The target is a Prochlorococcus protein annotated as a pollen allergen, and the sequence used here may be a single domain of it. Its binding site lies mostly on beta strands and an adjoining loop, combining hydrophobic patches with charged side chains.

Target sequence: MKIFSNLFYFYLSFLLFILNFASYSYAIGNVEWVLLKENDDGKEWLDKGSIKPLPNGEISVLTKFFKNPTNSDDDGELSLYVMRINCNEKKFKDTSINGIPQFNSKWQTSNNDELIDVVIENSCSEFINNG

Starting minibinder, 94 residues: REPLKNFTPEQKEFIKKFLEKIKENLGGVITIKDIKKGDLTDSQKEALVALLAKFFKEEGLPDLAEYAKKFDPKEYGDELLLNLKRFYEEEEEQ

Backbone model:
């Protein structure tokens, strides 16, 4: 009885250990950050592994923006965006910023924001080429 | 391209619900005081992001849950923690 219980416990512990390694591999292996552009406002990255096709010529993507410091007391600010993009109309809306959902967000153009322009252009190109 | 500055009423309600989930599920691991200080360990940040992903699913936002799972929990946890701290700072300024 004791020997059987110890073997069962050891076997179960070994299975749980293996499952933990598999879980770690999922999180790290899917992210591919690419720096798209840097200007006076900051830096914009696209996660090429995050591009998800949606109905009606839309996609969902994960992007990262680092806002440059505006003075010596400012260290800059990082923001992580989940964006929904209509590739036909070249419009977008943010669905999440830093883990906070954007309820009631509206479709809008880039309004000449160079960093948003490159996100739309590069993510839509990846969708067409890989779709 | 502007970072998130002020929370809407809907976002405040979402954050309040999530803070309640933290108390219910992580009350022995993360305190509100830890969140207000913005000072969590890497293990606490991993737990926080895992809870957020679960909470997104419960709130009918499965796409956001999927993205939460893709991120480095340390980096995403840092940005999430800063938003939670900012929520409390906004409440205190009023």
């Amino acid at each position: 009885m004791k020997i059987f219980s110890n073997l069962f416990y050891f076997y179960l512990s070994f299975l749980l250990f293996i499952l933990n390694f598999a879980s770690y591999s999922y999180a790290i292996g899917n992210v591919e950050w690419v720096l798209l552009k840097e200007n006076d406002d900051g830096k914009e990255w696209l996660d090429k592994g995050s591009i998800k096709p949606l109905p009606n010529g839309e996609i969902s993507v994960l992007t990262k923006f680092f806002k440059n410091p505006t003075n010596s007391d400012d260290d800059g600010e990082l923001s992580l965006y989940v964006m929904r993009i209509n590739c036909n109309e070249k419009k977008f809306k943010d669905t999440s910023i830093n883990g906070i959902p954007q309820f009631n967000s509206k479709w809008q153009t880039s309004n000449n924001d160079e960093l948003i322009d490159v996100v739309i252009e590069n993510s839509c190109s990846e969708f067409i080429n890989n779709g | 391209r502007e970072p998130l500055k002020n929370f809407t009423p809907e976002q405040k309600e979402f954050i309040k619900k999530f803070l309640e989930k933290i108390k219910e599920n992580l009350g022995g691991v993360i305190t509100i005081k830890d969140i207000k200080k913005g000072d969590l360990t890497d293990s606490q940040k991993e737990a926080l992001v895992a809870l957020l992903a679960k909470f997104f699913k419960e709130e009918g936002l499965p796409d956001l849950a999927e993205y939460a799972k893709k991120f480095d929990p340390k980096e995403y946890g840092d940005e999430l923690l800063l938003n939670l701290k900012r929520f409390y700072e906004e409440e205190e300024e009023q």

At the start, binder helices 4 and 5 lie against target strand residues including Leu62, Leu78, Leu80 and Val82. Binder helix 1 meets the target loop at Ile100, Pro101 and Phe103, while the binder's N-terminus reaches target Phe65 and Ile116.

All structures and binding outcomes here are computed by a model, not measured. Each mutant is made from, and compared with, the best design so far, called the incumbent.

## Position 79

Changing binder glutamate 79 to tyrosine leaves predicted affinity about the same. From helix 5, the ring rests against target Leu78, Leu80 and Asn98, as the glutamate does, and adds Ser79. The extra contact appears to be worth little, and the starting design remains the incumbent.

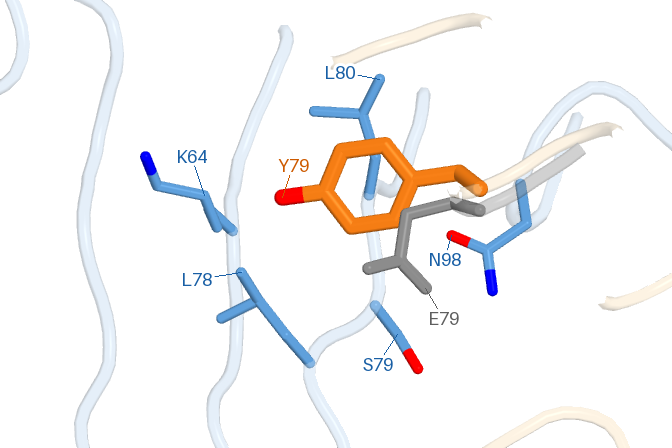
Glutamate 79 (gray) to tyrosine (orange), with target Lys64, Leu78, Ser79, Leu80 and Asn98 in blue. In every panel, a dashed line is a polar contact in that particular model; only those that persist from model to model count as bonds in the text.

## Position 64

With binder leucine 64 changed to tyrosine, the mutant is predicted to bind worse and is set aside. The leucine, in helix 4, sits against target Val82, Ser96 and Pro101. Tyrosine keeps Pro101 and hydrogen bonds to the target Thr95 backbone, but leaves Val82 and Ser96, and binder Leu61 loses touch with target Pro101. The polar ring is probably too large for this spot.

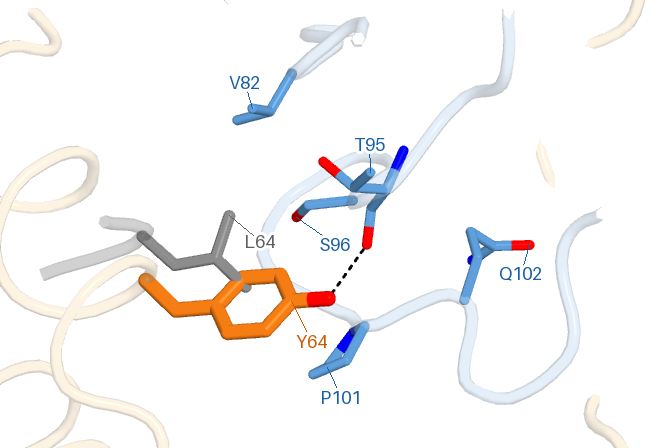
Leucine 64 to tyrosine, beside target Val82, Thr95, Ser96 and Pro101.

## Position 79 again

Changing binder glutamate 79 to arginine makes predicted affinity rise sharply. Arginine retains the contacts with target Leu78, Leu80 and Asn98 and donates a hydrogen bond to the Leu78 backbone. A carboxylate cannot do this, which may explain the gain. Nearby, binder Glu75 reaches target Leu80, and binder Asn83 bonds to the target Ile97 backbone. This mutant becomes the incumbent.

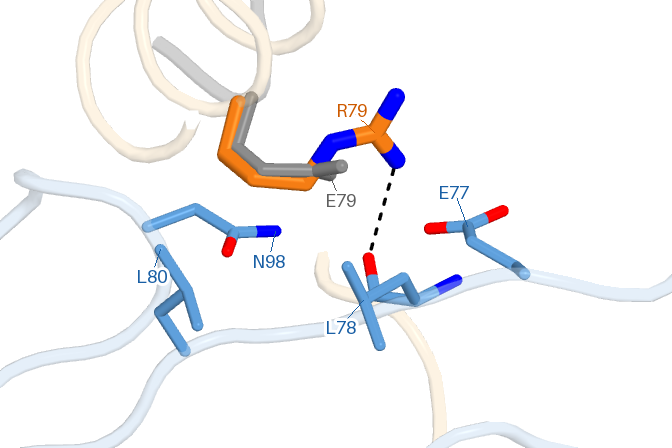
Glutamate 79 to arginine, with target Glu77, Leu78, Leu80 and Asn98.

## Position 1

A change of binder arginine 1 to lysine ranks about level with the incumbent and is not kept. Lysine preserves the salt bridge to target Glu44 and the packing against Phe65, Tyr81 and Ile116. It trades target Asp94 and Met83 for hydrogen bonds to Thr63 and Asp113, apparently an even exchange.

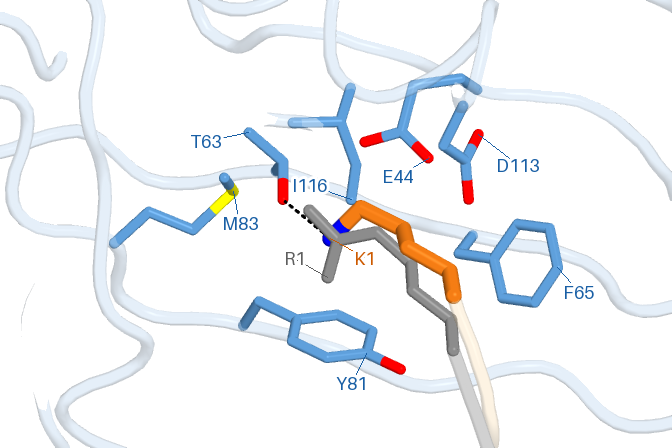
Arginine 1 to lysine, among target Glu44, Thr63, Phe65, Tyr81 and Ile116.

## Positions 11 and 79

Changing binder glutamine 11 to isoleucine and arginine 79 to asparagine makes the design far less likely to bind, by the model. In helix 1, Ile11 still touches target Ile100 but loses Phe103 and the hydrogen bond to the Pro101 backbone. The short Asn79 reaches only target Asn98, giving up Leu78 and Leu80. Either loss could be responsible, and neither change is kept.

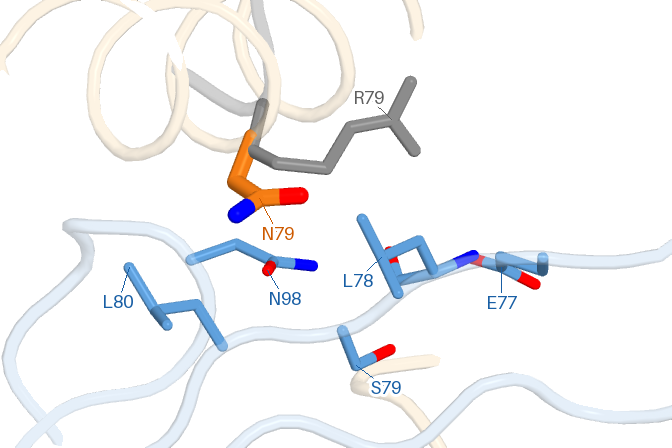
Arginine 79 to asparagine, near target Leu78, Leu80 and Asn98.

## Positions 79 and 83

Binder arginine 79 to lysine, together with asparagine 83 to serine, is predicted to bind about as well as the incumbent, which stays. Lysine loses target Leu80 but keeps the bond to the Leu78 backbone, supporting the idea that a long, positive donor suits this position. Serine, a turn further along helix 5, still bonds to the backbone of target Asn98, though no longer to that of Ile97.

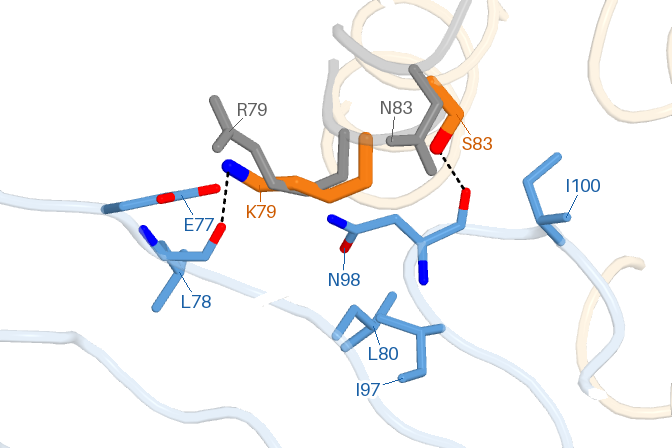
Arginine 79 to lysine and asparagine 83 to serine, with target Leu78, Leu80, Ile97, Asn98 and Ile100.

## Position 64 again

Predicted affinity holds steady when binder leucine 64 changes to isoleucine, so leucine stays. Both isomers contact target Val82, Thr95, Ser96 and Pro101. Taken with the tyrosine result, this suggests a site shaped for a medium-sized aliphatic side chain.

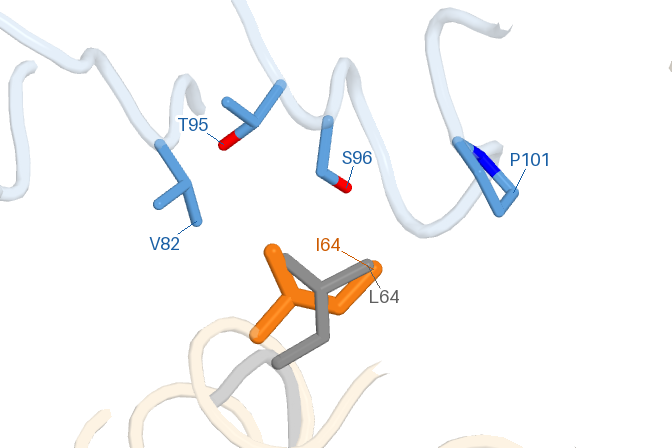
Leucine 64 to isoleucine, beside target Val82, Thr95, Ser96 and Pro101.

## Position 63

Changing binder aspartate 63 to glutamine hardly moves the ranking. The salt bridge from helix 4 to target Lys52 disappears, and glutamine only grazes target Leu54. That bridge seems dispensable, and the incumbent is unchanged.

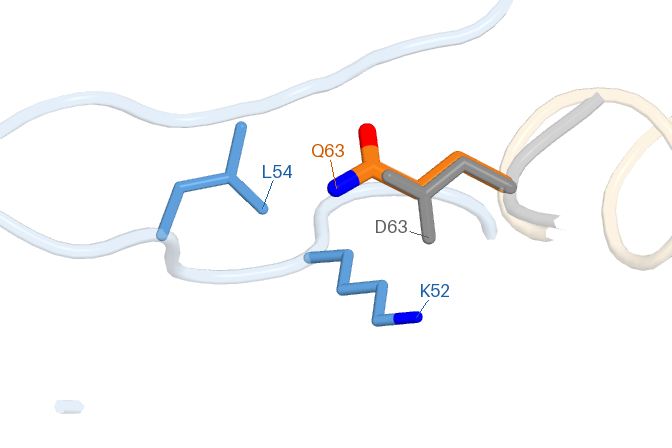
Aspartate 63 to glutamine, with target Lys52 and Leu54.

## Positions 1 and 83

The mutant combining binder arginine 1 to proline with asparagine 83 to glutamine is predicted to bind better. Proline gives up the salt bridges to target Glu44 and Asp94, retaining only hydrophobic contact with Phe65 and Ile116. Gln83 replaces the bonds to the target Ile97 and Asn98 backbone with a hydrogen bond to Asn98 and packing against it, and still touches Ile100. These contacts do not clearly explain the gain, and neither change can be credited alone. Both are carried forward.

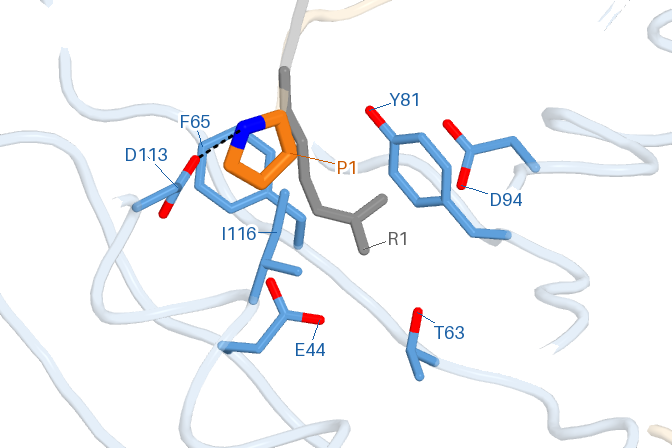
Arginine 1 to proline, among target Glu44, Phe65, Tyr81, Asp94 and Ile116.

## Positions 2 and 72

When binder glutamate 2 changes to phenylalanine and aspartate 72 to glutamate, predicted affinity falls. Phe2 lies against target Phe65 and Lys67 but lacks the glutamate's salt bridge to Lys67 and its main-chain hydrogen bond to Tyr81. Binder loop residue 72 has no lasting target contact in either form, making position 2 the likelier cause. The incumbent stays.

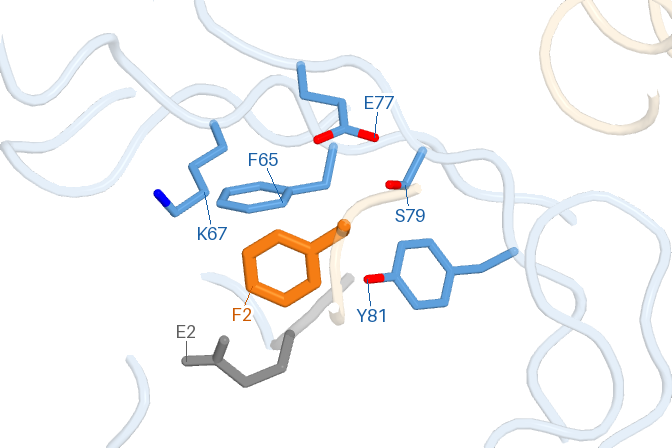
Glutamate 2 to phenylalanine, with the old binder overlaid on the new pose, near target Phe65, Lys67 and Tyr81.

## Positions 1 and 63

Binder proline 1 to methionine, paired with aspartate 63 to glutamate, ranks about the same and is not adopted. Methionine keeps target Phe65 and Ile116 and adds Glu44, Met83 and Asp113. Glu63 exchanges target Lys52 for a salt bridge to Arg84 and a hydrogen bond to Ser60. The broader contact brings no apparent benefit.

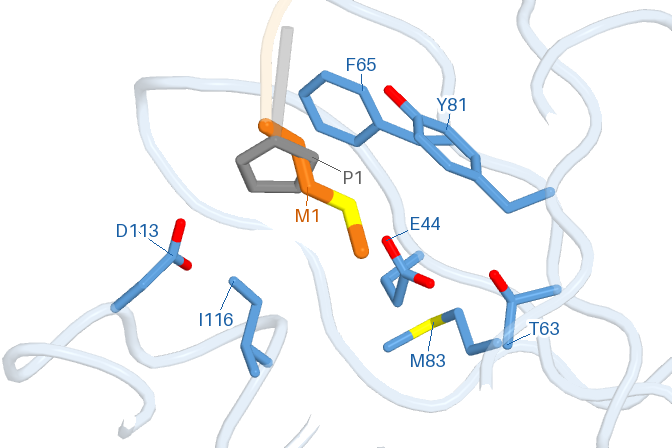
Proline 1 to methionine, with target Glu44, Phe65, Met83, Asp113 and Ile116.

## Positions 11 and 83

With binder glutamine 11 changed to threonine and glutamine 83 to phenylalanine, the mutant ranks far lower and is dropped. In the incumbent, these glutamines hydrogen bond to the target loop, Gln11 at Pro101 and Gln102, and Gln83 at Asn98. The model cannot place the mutant reliably, so its contacts are unknown, and a lost grip on that loop is only a plausible explanation.

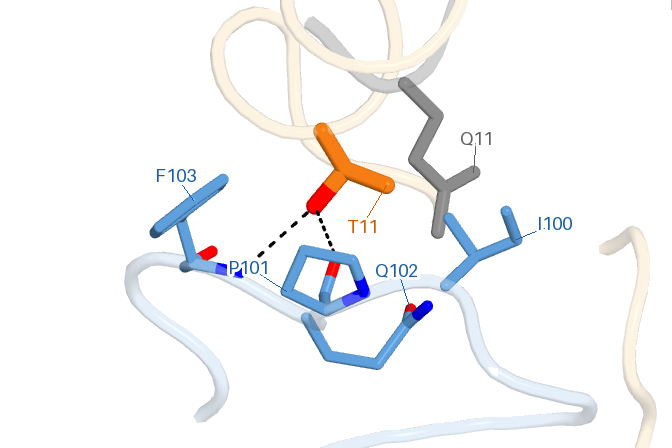
Glutamine 11 to threonine, with target Ile100, Pro101, Gln102 and Phe103.

## Positions 14 and 75

Changing binder phenylalanine 14 to leucine and glutamate 75 to glutamine makes predicted affinity fall steeply. Leu14, in helix 1, still meets target Pro101 and Phe103, though without an aromatic face. Neutral Gln75, in helix 5, loses the salt bridge to target Lys64 and shifts from Leu80 to Leu78. Binder Glu2 also loses target Lys67 and Tyr81. The missing charge, the missing ring or both may be responsible, and the incumbent stands.

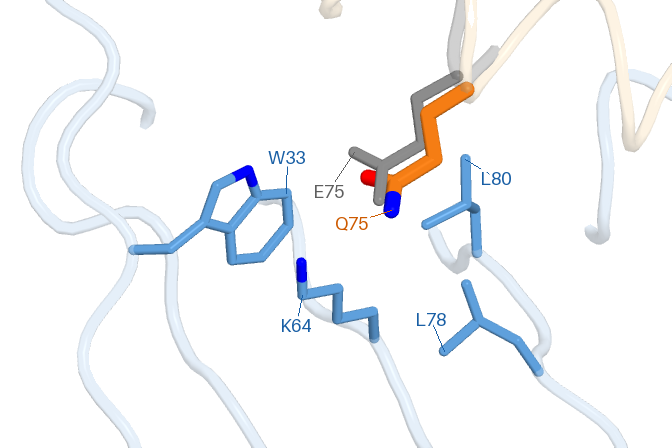
Glutamate 75 to glutamine, near target Trp33, Lys64, Leu78 and Leu80.

## Positions 11 and 14

Binder glutamine 11 to asparagine, with phenylalanine 14 to tyrosine, is about as likely to bind as the incumbent, by the model. Asn11 loses target Gln102 and Phe103 but keeps Ile100 and the bond to the Pro101 backbone. Tyr14 holds a ring against target Pro101 and Phe103 and adds a bond to the Gly99 backbone. Preserving the amide and the ring may be why the pair is tolerated. Neither change is kept.

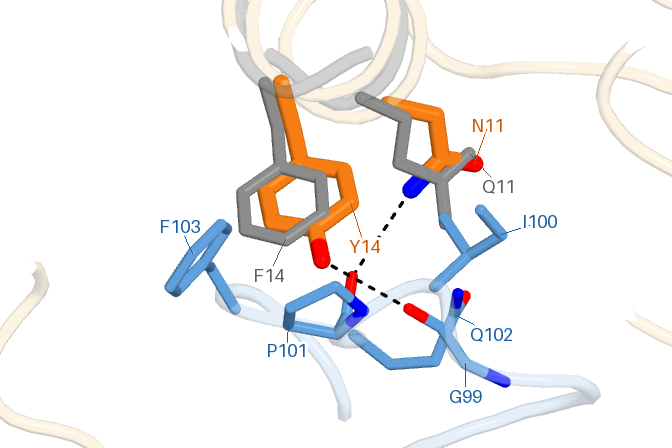
Glutamine 11 to asparagine and phenylalanine 14 to tyrosine, along target Gly99 to Phe103.

## Position 72

On its own, binder aspartate 72 to glutamate leaves predicted affinity essentially unchanged, so aspartate stays. Neither side chain settles against the target. This points to glutamate 2 to phenylalanine as the cause of the earlier fall when the two were combined.

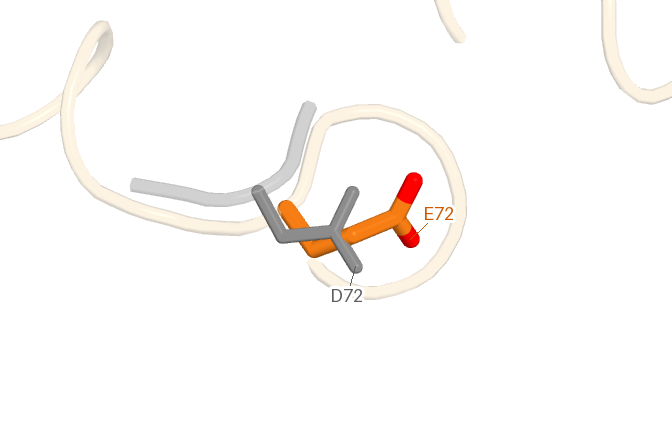
Aspartate 72 to glutamate, with no target residue near enough to draw.

## Position 67

Changing binder tyrosine 67 to glutamate gives a mutant that ranks higher and becomes the incumbent. The tyrosine, in helix 4, hydrogen bonds to target Ser50 and Ser60 and leans on Leu62 and Val82. Glutamate keeps only Val82 and takes over the salt bridge to target Lys52 from binder Asp63. Binder Leu52 and Tyr76 gain contacts with target Gly99, as does binder Phe71 with target Val82. Removing the ring may let these residues settle closer while the new charge pairs with the lysine.

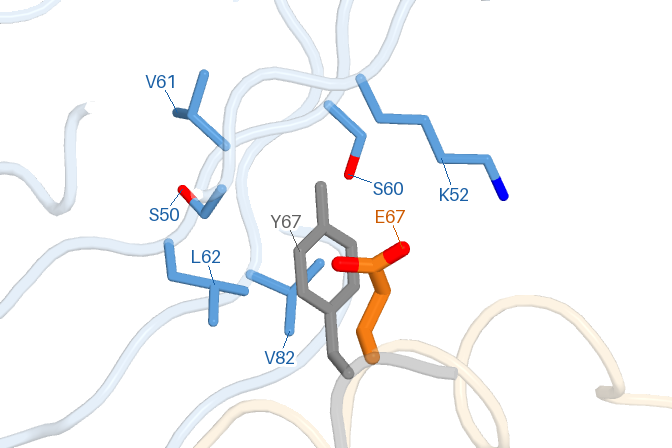
Tyrosine 67 to glutamate, with target Ser50, Lys52, Ser60, Leu62 and Val82.

## The final design

The best design carries arginine 1 to proline, tyrosine 67 to glutamate, glutamate 79 to arginine and asparagine 83 to glutamine. It is predicted to bind far better than the start, with a confidently modelled interface.

Final sequence: PEPLKNFTPEQKEFIKKFLEKIKENLGGVITIKDIKKGDLTDSQKEALVALLAKFFKEEGLPDLAEEAKKFDPKEYGDRLLLQLKRFYEEEEEQ

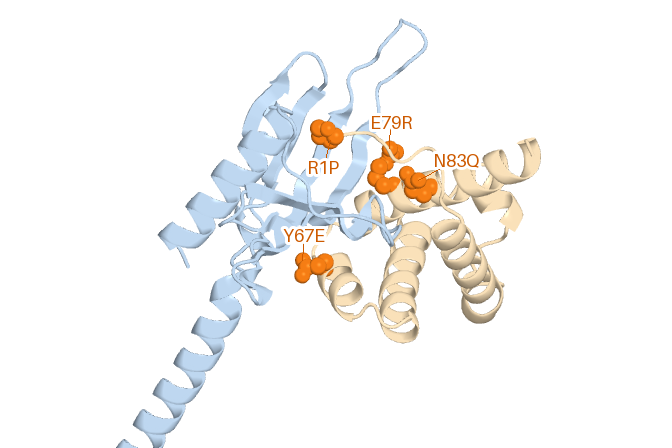
The final complex, with the target in pale blue, the binder in pale orange and the changed side chains as orange spheres.

## What this target wants

Along the strands, the predictions favor a long, positive donor at binder position 79 that reaches the target Leu78 backbone, and a medium aliphatic residue at 64. They also favor glutamates at binder positions 2 and 67, facing target Lys67 and Lys52 respectively, and possibly at 75, facing target Lys64.

At the target loop, they favor an amide at binder position 11, an aromatic ring at 14 and a hydrogen-bonding side chain at 83, although all of this evidence comes from paired changes. Binder positions 1, 63 and 72 appear tolerant.

The predictions argue against a bulky ring at binder position 64, against losing the acid at 2 and, less certainly, against removing the charge at 75, the ring at 14 or the hydrogen bonds from 11, 79 and 83. They give little reward for added contact alone.